The binder covers a mostly helical surface of tripeptide aminopeptidase from Klebsiella pneumoniae, where charged side chains surround exposed leucines and a loop runs off the end of a helix. The binder is an antibody Fv. All structures and outcomes here are computed predictions for the pair, not measurements.

Target: MDKLLERFLQYVSLDTQSKPGVRQVPSTEGQWKLLRLLQAQLEEMGLVKVTLSEKGTVMGTLPANVEGDIPAIGFISHVDTSPDFSGKNVNPQIVENYRGGDIALGIGDEVLSPVMFPVLHQLLGQTLITTDGKTLLGADDKAGIAEIMTALATLQAKNIPHGDIRVAFTPDEEVGKGAKHFDVEAFDAPLGLYRRRRRGSANWSLKTSTPPR

Starting design: VH: DVQLQESGPSLVKPSQTLSLTCSVTGDSVSIGPWSWIRKFPGNRLEYMGYVNRNGDTYYNPSLKSRISITRDTSKNQYYLDLNSVTTEDTATYYCANFGLSYWGQGTLVTVSA VL: DIVLTQSPATLSVTPGNSVSLSCRASQSDYDLLHWYQQKSHESPRLLIKYDFFVHSGIPSRFSGSGSGTDFTLSINSVETEDFGMYFCQQRDSRLRTFGGGTKLEIK

Predicted complex (target, then binder):
């Protein structure tokens, strides 16, 4: 199984739904579970300065493997899913080599149709991951988490040259708290990769690309 | 596949230093944290500590004054030194990766006069 | 420090029956629990990581459950190769502790 897919399925299996109107950050207990898992996985990869703050931000550094004064780059993703749908008991479906046509969602009557969702025409031949139609998959931004973690593992396994790489995982982005407690100075990266916000929250712009994989 | 193998003496006298080597194949000692664990008679497991990249270490507080974990990246090996041993240090010693998903075969070290 | 109490100390079972092994932590809802098997003359083998994620290559008859301070390793339809010691392990960021073990033996 693809390591990226394996990580993604692991992260979506955890219910990390955020909750509006809660003073606590992270706003839900489930977010702590994924944050601690990511902390553990970064430590296992040998990242340094791995921390989980009192406000639920994980940070870590993959030290440069080349000499020189190379600016650090950062990758940031959030752990929470939208409060609009349950993230509990997610049952993802894998559609290998999409050939077009309707995709049945689980056992129910729900389908994804290219007639209703023309973007599916652009996905021919790709492997797709869908929900069972009953739960929120959490692709935003658990896919980003899986991409970051897989990139870190690949850089090390293939000994690809890189400068210092900072990573951060934040809570409560879907309820507008994503940047509220983020320590920009501790993150110490002049260039960062940030995914676009799906619903109202702070908007972090990106001026650089994801490192090659 | 990652493989770990412990080597060193099977008998150590009290007050001496127990020194063990872990040889790693299929992965690099320079990249991740690497662990030592021991199992006492009676099936009690004790995490002893780790060494990480950049030489960072963590030692179980119960062992902190006596333990040293070091590495030699040119040989792809890492080491355990346990000073001033007593008969209570008799155990099977394992090396393992940080996630404890790969373990060596273990080596029984007896501390006896 | 987190103390892990495993029960029962010994569990006798006829092959083909299902069993559950208990691990109770002295504190913390957020700690991640791992389960290991150790057969005679072998090294520990990781079965379940992070409470319920089955490790690669582990048979599907093994599963983990629980939350907070109460955790369970379940073995559906025990096979003769499953007899041995089972340990839970609490993952703190630095200090890791193991339970005292449950011996699974043939009835």
């Amino acid at each position: 199984m693809d390591k990226l897919l394996e990580r993604f399925l692991q992260y979506v299996s955890l219910d990390t739904q955020s909750k509006p109107g809660v003073r606590q950050v992270p706003s839900t207990e489930g977010q702590w579970k994924l944050l601690r898992l990511l902390q553990a996985q970064l430590e296992e990869m040998g990242l340094v300065k791995v921390t989980l703050s009192e406000k639920g931000t994980v940070m870590g550094t993959l030290p440069a493997n080349v000499e020189g004064d190379i600016p650090a780059i950062g990758f940031i993703s959030h752990v929470d899913t939208s409060p609009d749908f349950s993230g509990k008991n997610v049952n993802p479906q894998i559609v290998e080599n999409y050939r077009g046509g309707d995709i049945a969602l689980g056992i129910g009557d729900e389908v994804l149709s290219p007639v209703m969702f023309p973007v599916l025409h652009q996905l021919l031949g790709q492997t797709l991951i869908t929900t069972d139609g009953k739960t929120l998959l959490g692709a935003d931004d658990k896919a980003g988490i899986a991409e970051i973690m897989t990139a870190l593992a690949t850089l090390q396994a293939k000994n690809i040259p890189h400068g210092d790489i900072r990573v951060a995982f934040t809570p409560d982005e879907e309820v507008g708290k994503g940047a509220k407690h983020f320590d920009v100075e501790a993150f110490d990266a002049p260039l960062g990769l940030y995914r676009r916000r799906r619903r109202g929250s702070a908007n972090w712009s990106l001026k650089t690309s994801t490192p090659p994989r | 596949d990652v493989q770990l193998q412990e080597s060193g003496p099977s008998l150590v006298k009290p007050s001496q230093t127990l020194s063990l080597t872990c040889s790693v194949t299929g992965d690099s000692v320079s990249i991740g944290p690497w662990s030592w664990i021991r199992k006492f008679p009676g099936n009690r497991l004790e995490y002893m500590g780790y060494v990480n990249r950049n030489g960072d270490t963590y030692y179980n507080p119960s062992l902190k004054s006596r333990i040293s974990i070091t590495r030699d990246t040119s040989k792809n090996q890492y080491y355990l030194d346990l000073n001033s041993v007593t008969t209570e240090d008799t155990a099977t010693y394992y090396c393992a990766n940080f996630g404890l998903s790969y373990w060596g075969q273990g080596t029984l070290v007896t501390v006896s006069a | 420090d987190i103390v892990l109490t495993q029960s029962p100390a010994t569990l006798s079972v006829t092959p083909g029956n299902s069993v559950s092994l208990s691990c109770r932590a002295s504190q913390s809802d957020y700690d991640l629990l791992h389960w290991y098997q150790q057969k005679s003359h072998e090294s520990p083998r990781l079965l379940i990581k992070y409470d319920f994620f089955v490790h690669s290559g582990i048979p599907s008859r093994f599963s983990g459950s629980g939350s907070g301070t109460d955790f369970t390793l379940s073995i559906n339809s025990v096979e003769t190769e499953d007899f041995g010691m089972y340990f839970c392990q609490q993952r703190d960021s630095r200090l890791r502790t193991f339970g005292g073990g449950t011996k699974l033996e043939i009835k």

Heavy and light chain residues carry the prefixes H: and L:, and target residues have none. Numbering is sequential along each chain. A script chooses the edits, and each variant is made from and compared with the incumbent, the best design so far.

At the start, the light chain lies along the helix bearing Glu29, Trp32, Lys33, Arg36 and Leu37, and reaches Gln10 and Leu14. The heavy chain meets Glu43, Glu44, the loop residues Gly46, Val48 and Pro63, and Gln156.

## Variant 1: H:Phe98

With tryptophan in place of H:Phe98, the design ranks far worse. The phenylalanine, in CDR-H3, rests against Glu43 and Glu44, whereas the variant cannot be placed reliably on the target. The larger double ring may not fit beside these glutamates.

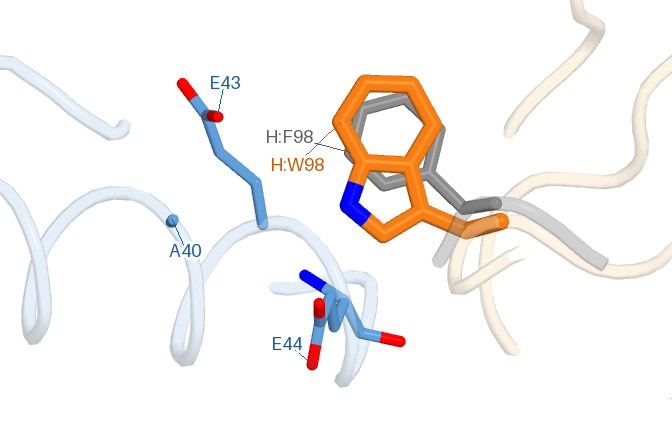
Tryptophan in place of H:Phe98 near Ala40, Glu43 and Glu44, with the old side chain gray, the new one orange and target residues blue. These views use one predicted model apiece and draw its polar contacts as dashes; a bond that most other predictions lack is treated as absent in the text.

## Variant 2: H:Pro33, H:Arg53, H:Gly99

Histidine in place of H:Pro33, leucine in place of H:Arg53 and histidine in place of H:Gly99 rank far lower together. In the incumbent, the arginine hydrogen-bonds to Gln156 and the Gly46 backbone while lying against Val48 and Pro63. The proline and glycine only graze the Glu44 region. The variant has no dependable placement; leucine cannot make those bonds and the histidines add bulk, so any edit could be responsible.

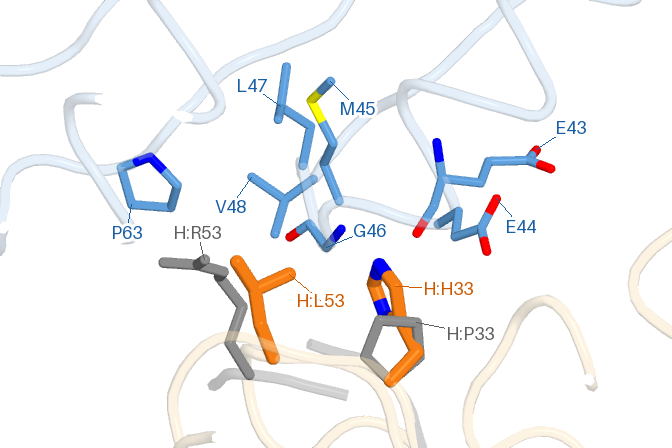
Leucine in place of H:Arg53 and histidine in place of H:Pro33, overlaid on the incumbent's pose near Glu43, Glu44, Gly46, Val48 and Pro63.

## Variant 3: L:Tyr30, L:Leu32, L:Phe53

This variant has arginine in place of L:Tyr30, glutamine in place of L:Leu32 and histidine in place of L:Phe53, and it ranks worse. The tyrosine's hydrogen bonds to Glu29 and Arg36 and its contact with Trp32 give way to glancing contacts with Arg36 and Glu54. Glutamine gives up Lys33 and Leu37, and histidine leaves Gln10 and Leu14. H:Asn52 gains a bond to the Gly46 backbone, but this apparently cannot offset the lost packing.

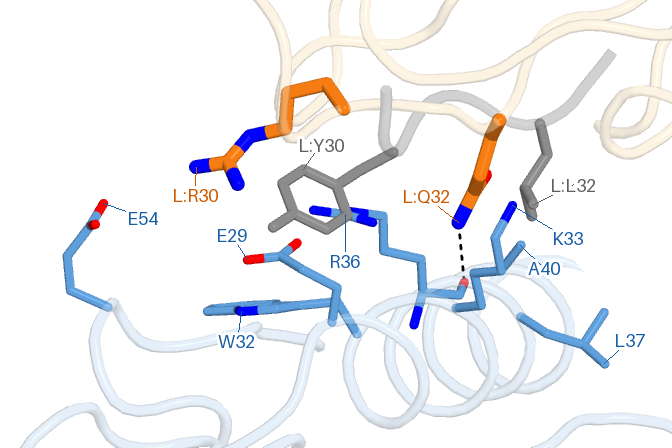
Arginine in place of L:Tyr30 and glutamine in place of L:Leu32, near Glu29, Trp32, Lys33, Arg36 and Leu37.

## Variant 4: H:Asn52, H:Ser101, L:Tyr50

Serine in place of H:Asn52, asparagine in place of H:Ser101 and isoleucine in place of L:Tyr50 give a design that ranks far worse. Its position on the target is uncertain. Of the old residues, only the tyrosine makes firm contact, against Leu37, and shorter, branched isoleucine may cover that spot poorly. The heavy chain edits could also contribute.

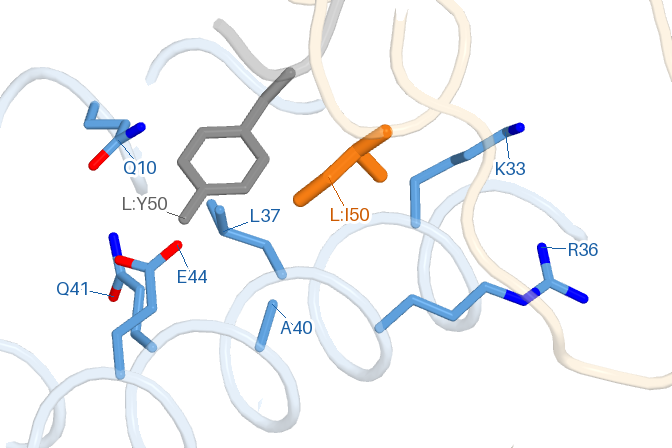
Isoleucine in place of L:Tyr50, near Leu37, Ala40, Gln41 and Glu44.

## Variant 5: H:Arg53, H:Asp56, L:Tyr30

The design ranks far lower with tyrosine in place of H:Arg53, glutamate in place of H:Asp56 and leucine in place of L:Tyr30. No trustworthy complex emerges. The aspartate has no lasting contact, but the other edits remove hydrogen-bonding side chains at opposite ends of the site, by Gly46 and by Glu29, which plausibly unsettles it.

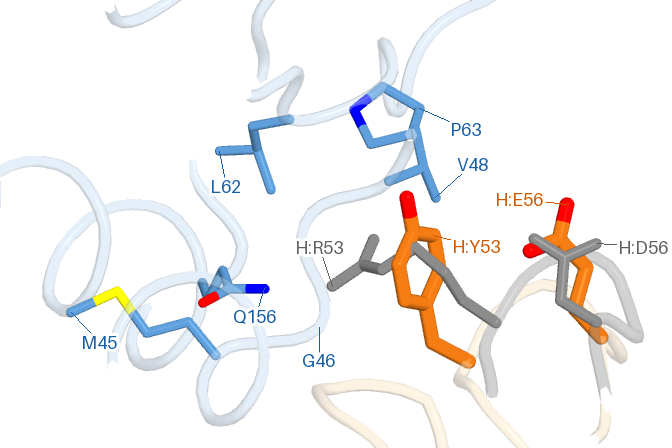
Tyrosine in place of H:Arg53 and glutamate in place of H:Asp56, with Gly46, Val48, Pro63 and Gln156.

## Variant 6: H:Gly99, H:Ser101, L:Leu32

Lysine in place of H:Gly99, leucine in place of H:Ser101 and glutamine in place of L:Leu32 rank far worse. The model finds no convincing arrangement. Glutamine again replaces the leucine that lies against Lys33, Arg36 and Leu37. Lysine might seem suited to nearby Glu44, but the glycine may mark a tight spot or support the loop's shape; the edits cannot be separated.

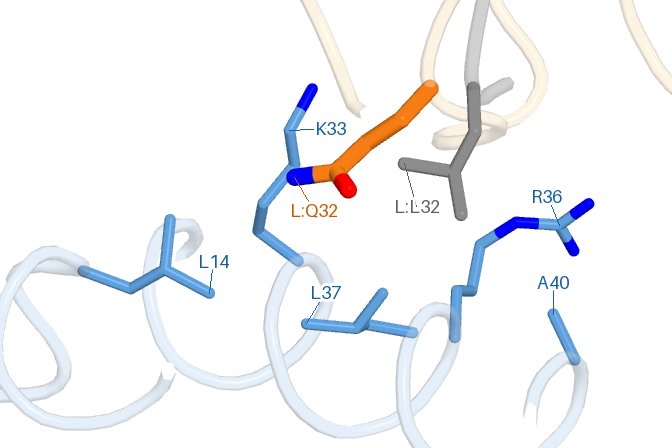
Glutamine in place of L:Leu32, overlaid on the incumbent's pose near Lys33, Arg36 and Leu37.

## Variant 7: H:Arg53

On its own, phenylalanine in place of H:Arg53 ranks lower. The ring lies against Gly46 and Pro63 but loses Val48 and the hydrogen bonds to Gly46 and Gln156. H:Asn52 picks up the Gly46 backbone instead. This position seems to need arginine's long stem and polar tip together, which also fits the leucine and tyrosine variants.

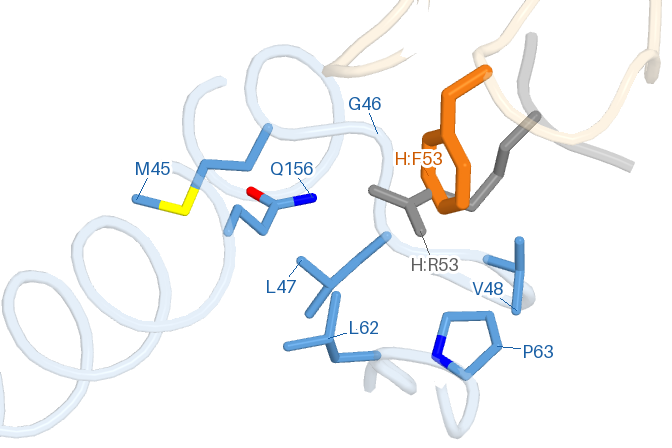
Phenylalanine in place of H:Arg53, near Gly46, Val48, Pro63 and Gln156.

## Variant 8: L:Tyr30, L:Tyr50, L:Phe53

With asparagine in place of L:Tyr30, valine in place of L:Tyr50 and tyrosine in place of L:Phe53, the variant ranks far worse. Its docking is unresolved. Rings that cover Trp32 and Leu37 become much smaller side chains, and a hydroxyl is added near Gln10 and Leu14. Lost packing is a reasonable, though unproven, explanation.

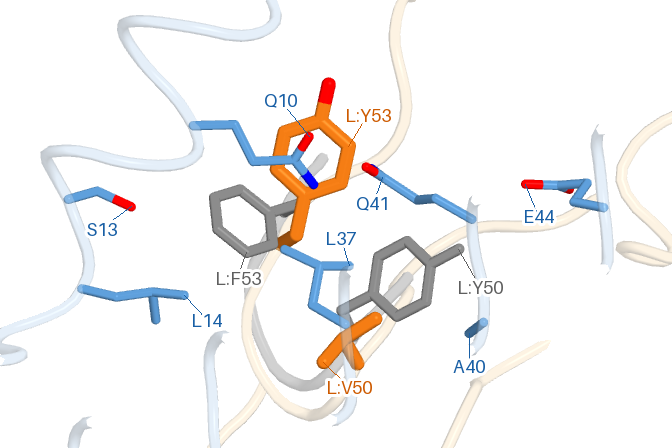
Tyrosine in place of L:Phe53 and valine in place of L:Tyr50, near Gln10, Leu14, Leu37 and Gln41.

## Variant 9: L:Asp31, L:Tyr50, L:Phe53

Serine in place of L:Asp31, phenylalanine in place of L:Tyr50 and leucine in place of L:Phe53 rank worse. Neutral serine forfeits the salt bridge to Arg36, and leucine keeps Gln10 but no longer reaches Leu14. Phenylalanine retains Leu37 and adds Ala40, so the other edits look the likelier cost.

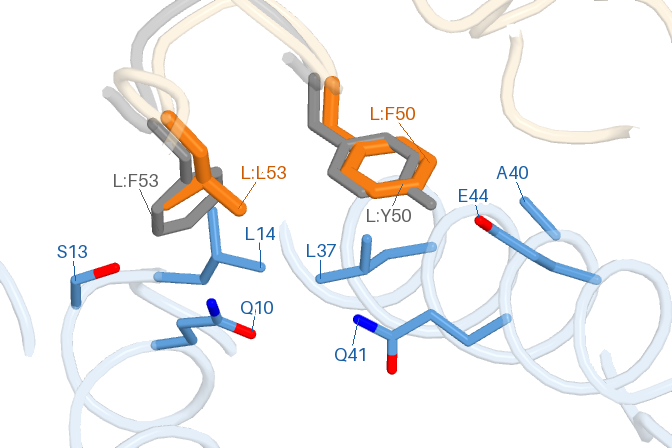
Phenylalanine in place of L:Tyr50 and leucine in place of L:Phe53, near Gln10, Leu14, Leu37 and Ala40.

## Variant 10: H:Pro33

Threonine in place of H:Pro33 ranks far lower, and the complex becomes uncertain. The proline only brushes Glu43, Glu44 and Gly46, so its contacts do not explain the drop. Its rigid ring may hold CDR-H1 in shape, a role histidine could not fill either.

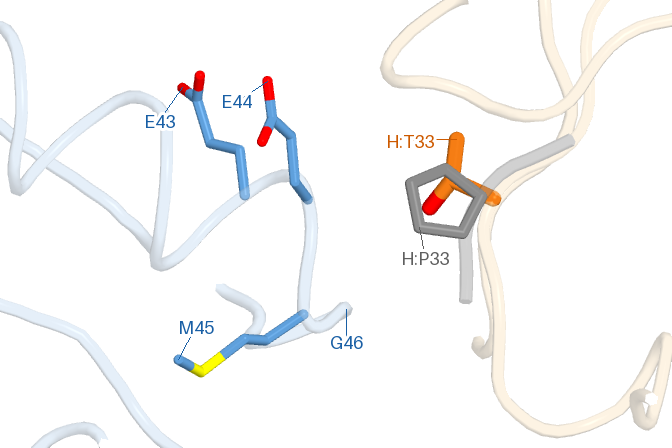
Threonine in place of H:Pro33, near Glu43, Glu44, Met45 and Gly46.

## Variant 11: L:Leu32

The design ranks about the same with phenylalanine in place of L:Leu32. The ring covers Lys33, Arg36 and Leu37 as leucine does, while L:Tyr30 loses Trp32 and its backbone bond to Arg36, and L:Arg91 loses Ala40. A larger nonpolar group seems tolerated without benefit. The starting design remains the incumbent.

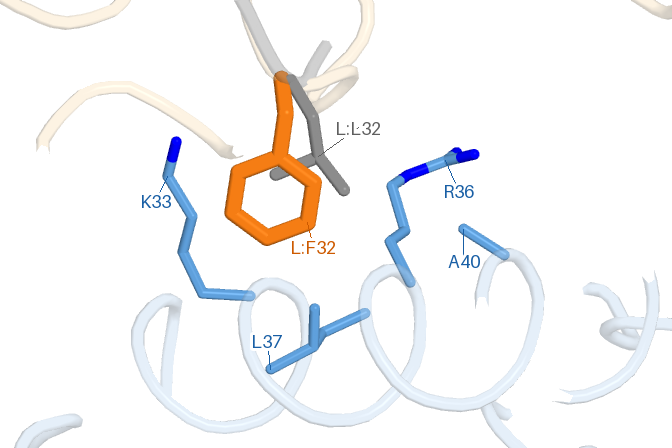
Phenylalanine in place of L:Leu32, near Lys33, Arg36, Leu37 and Ala40.

## Variant 12: H:Ile31, L:Tyr30, L:Phe52

Glutamate in place of H:Ile31, tryptophan in place of L:Tyr30 and alanine in place of L:Phe52 rank far worse. The old residues touch Gln156, the area around Trp32, and Leu14, respectively. With no reliable model of the variant, added charge, added bulk and lost packing all remain possible causes.

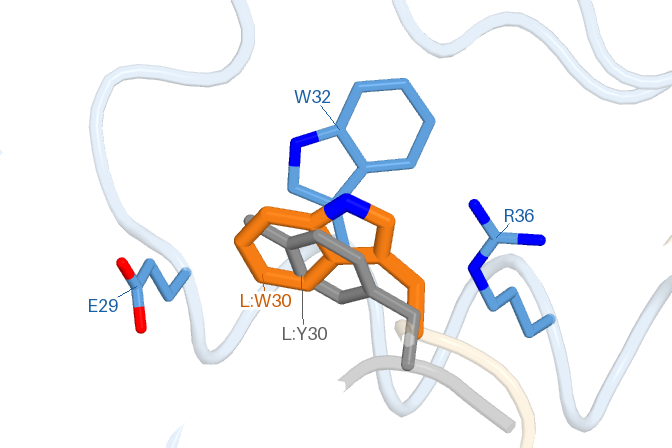
Tryptophan in place of L:Tyr30, near Glu29, Trp32 and Arg36.

## Variant 13: H:Asn54, H:Phe98, L:Tyr30

Aspartate in place of H:Asn54, tyrosine in place of H:Phe98 and histidine in place of L:Tyr30 rank better. The new tyrosine keeps the ring against Glu43 and Glu44 and adds a hydrogen bond to Glu43, as suits a hydroxyl beside a carboxylate. Histidine preserves the Glu29 bond and Trp32 contact but releases Arg36, which now bonds to the L:Asp29 backbone. The new aspartate only skims Val48 and Pro63, while H:Pro33 settles against Glu43 and Glu44.

The added bond to Glu43 is an appealing explanation, but no edit is isolated. All three carry forward in the new incumbent.

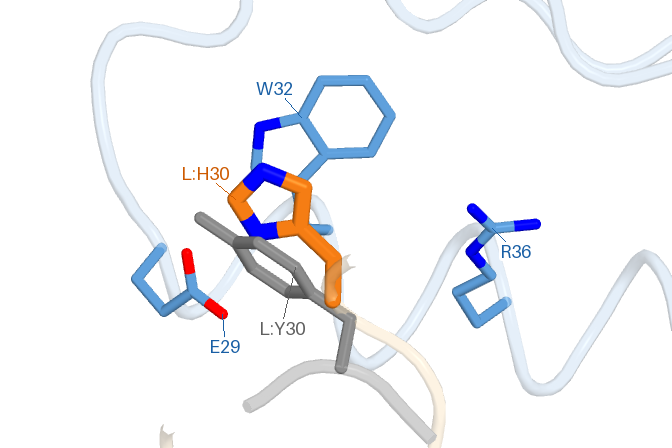
Histidine in place of L:Tyr30, near Glu29, Trp32 and Arg36.

## Variant 14: H:Asn52, H:Tyr98, L:Phe53

This variant, with isoleucine in place of H:Asn52, arginine in place of H:Tyr98 and isoleucine in place of L:Phe53, ranks far lower. It lacks a credible fit to the target. Arginine could in principle pair with Glu43 or Glu44, but it removes the ring lying against them. The ring over Gln10 and Leu14 also goes, as does the amide near Gly46, so the cause is unclear.

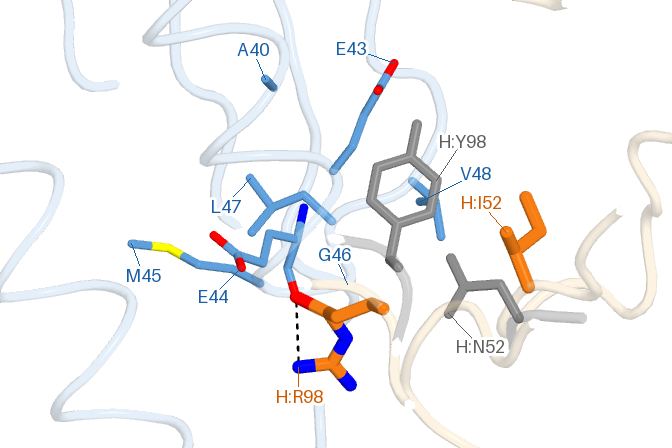
Arginine in place of H:Tyr98 and isoleucine in place of H:Asn52, near Glu43, Glu44, Gly46 and Leu47.

## Variant 15: L:Phe52, L:Arg91, L:Ser93

With lysine in place of L:Phe52, glutamine in place of L:Arg91 and glycine in place of L:Ser93, the design ranks higher. The phenylalanine has no stable contact in this incumbent, whereas lysine donates a hydrogen bond to the Ser13 backbone. Glutamine surrenders arginine's bond to Gln39 and salt bridge to Glu43, and glycine makes only faint contacts.

Nearby, L:Asp92 gains a salt bridge to Arg36 and the L:Asp31 backbone bonds to Lys33. The CDR-L3 edits may let that loop settle differently, though the credit cannot be divided. This variant becomes the incumbent.

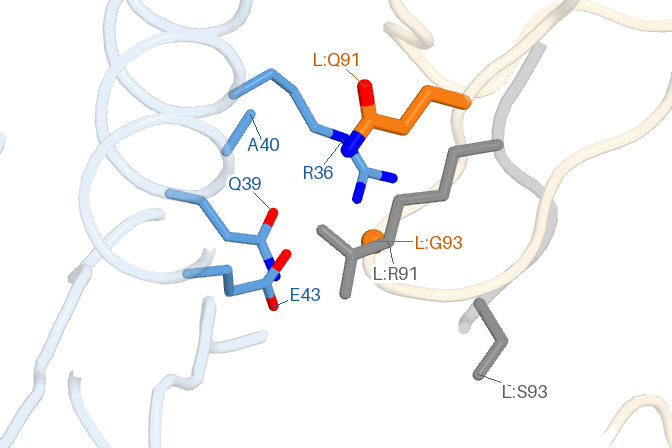
Glutamine in place of L:Arg91 and glycine in place of L:Ser93, near Arg36, Gln39, Ala40 and Glu43.

## Variant 16: H:Gly32

Arginine in place of H:Gly32 ranks better. Glycine only skirts Glu44, Met45 and Gly46, but arginine hydrogen-bonds to the Met45 backbone. Carbonyls at a helix end often lack partners, which probably suits a positive donor. H:Tyr50 gains a bond to Glu43 and H:Asn52 shifts its bond from the Gly46 backbone to that of Leu47, while H:Pro33 loses packing with Glu43 and L:His30 with Glu29. The edit is kept.

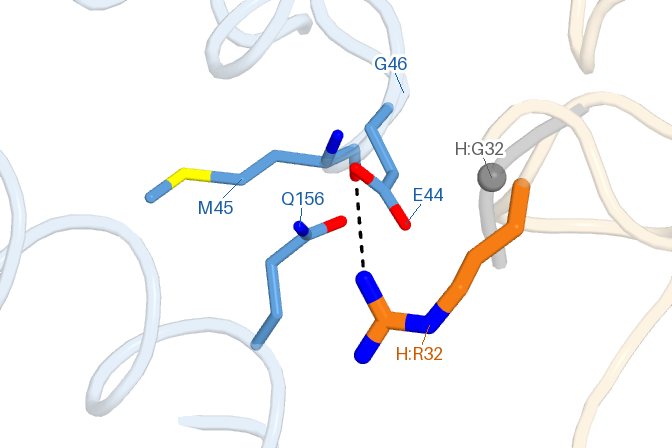
Arginine in place of H:Gly32, near Glu44, Met45, Gly46 and Gln156.

## The resulting design

Variant 16 is the best overall. It combines the edits of variants 13, 15 and 16, ranks far higher than the start, and has a confidently predicted interface.

Final design: VH: DVQLQESGPSLVKPSQTLSLTCSVTGDSVSIRPWSWIRKFPGNRLEYMGYVNRDGDTYYNPSLKSRISITRDTSKNQYYLDLNSVTTEDTATYYCANYGLSYWGQGTLVTVSA VL: DIVLTQSPATLSVTPGNSVSLSCRASQSDHDLLHWYQQKSHESPRLLIKYDKFVHSGIPSRFSGSGSGTDFTLSINSVETEDFGMYFCQQQDGRLRTFGGGTKLEIK

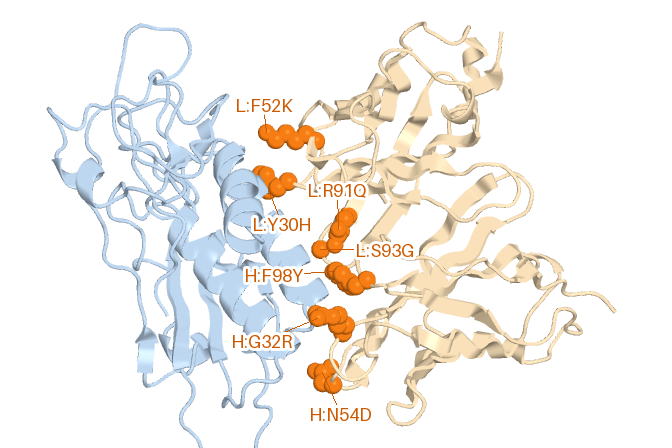
The whole final complex, with the target pale blue, the binder pale orange and side chains that differ from the start as orange spheres.

## What this target wants

The predictions favor hydrogen-bond donors around the helix end and following loop: H:Arg32 for the Met45 backbone, H:Asn52 for the Leu47 backbone, and H:Arg53 for Gln156, with its stem along Val48 and Pro63. Glu43 takes hydrogen bonds from H:Tyr98 and H:Tyr50, and Glu44 pairs with the framework residue L:Lys49.

Along the helix, the favored design offers acids to the basic residues, L:Asp51 to Lys33 and L:Asp29 and L:Asp92 to Arg36. Nonpolar surfaces from L:Leu32, L:Tyr50 and L:Phe53 cover Leu37 and Leu14. At the edges, L:His30 bonds to Glu29 while resting against Trp32, and L:Lys52 reaches the Ser13 backbone.

Single edits argue against tryptophan at H:98, threonine at H:33 and phenylalanine at H:53. Grouped edits suggest, less firmly, avoiding large residues at H:99, glutamine at L:32, and aliphatic replacements for the rings at L:50 and L:53.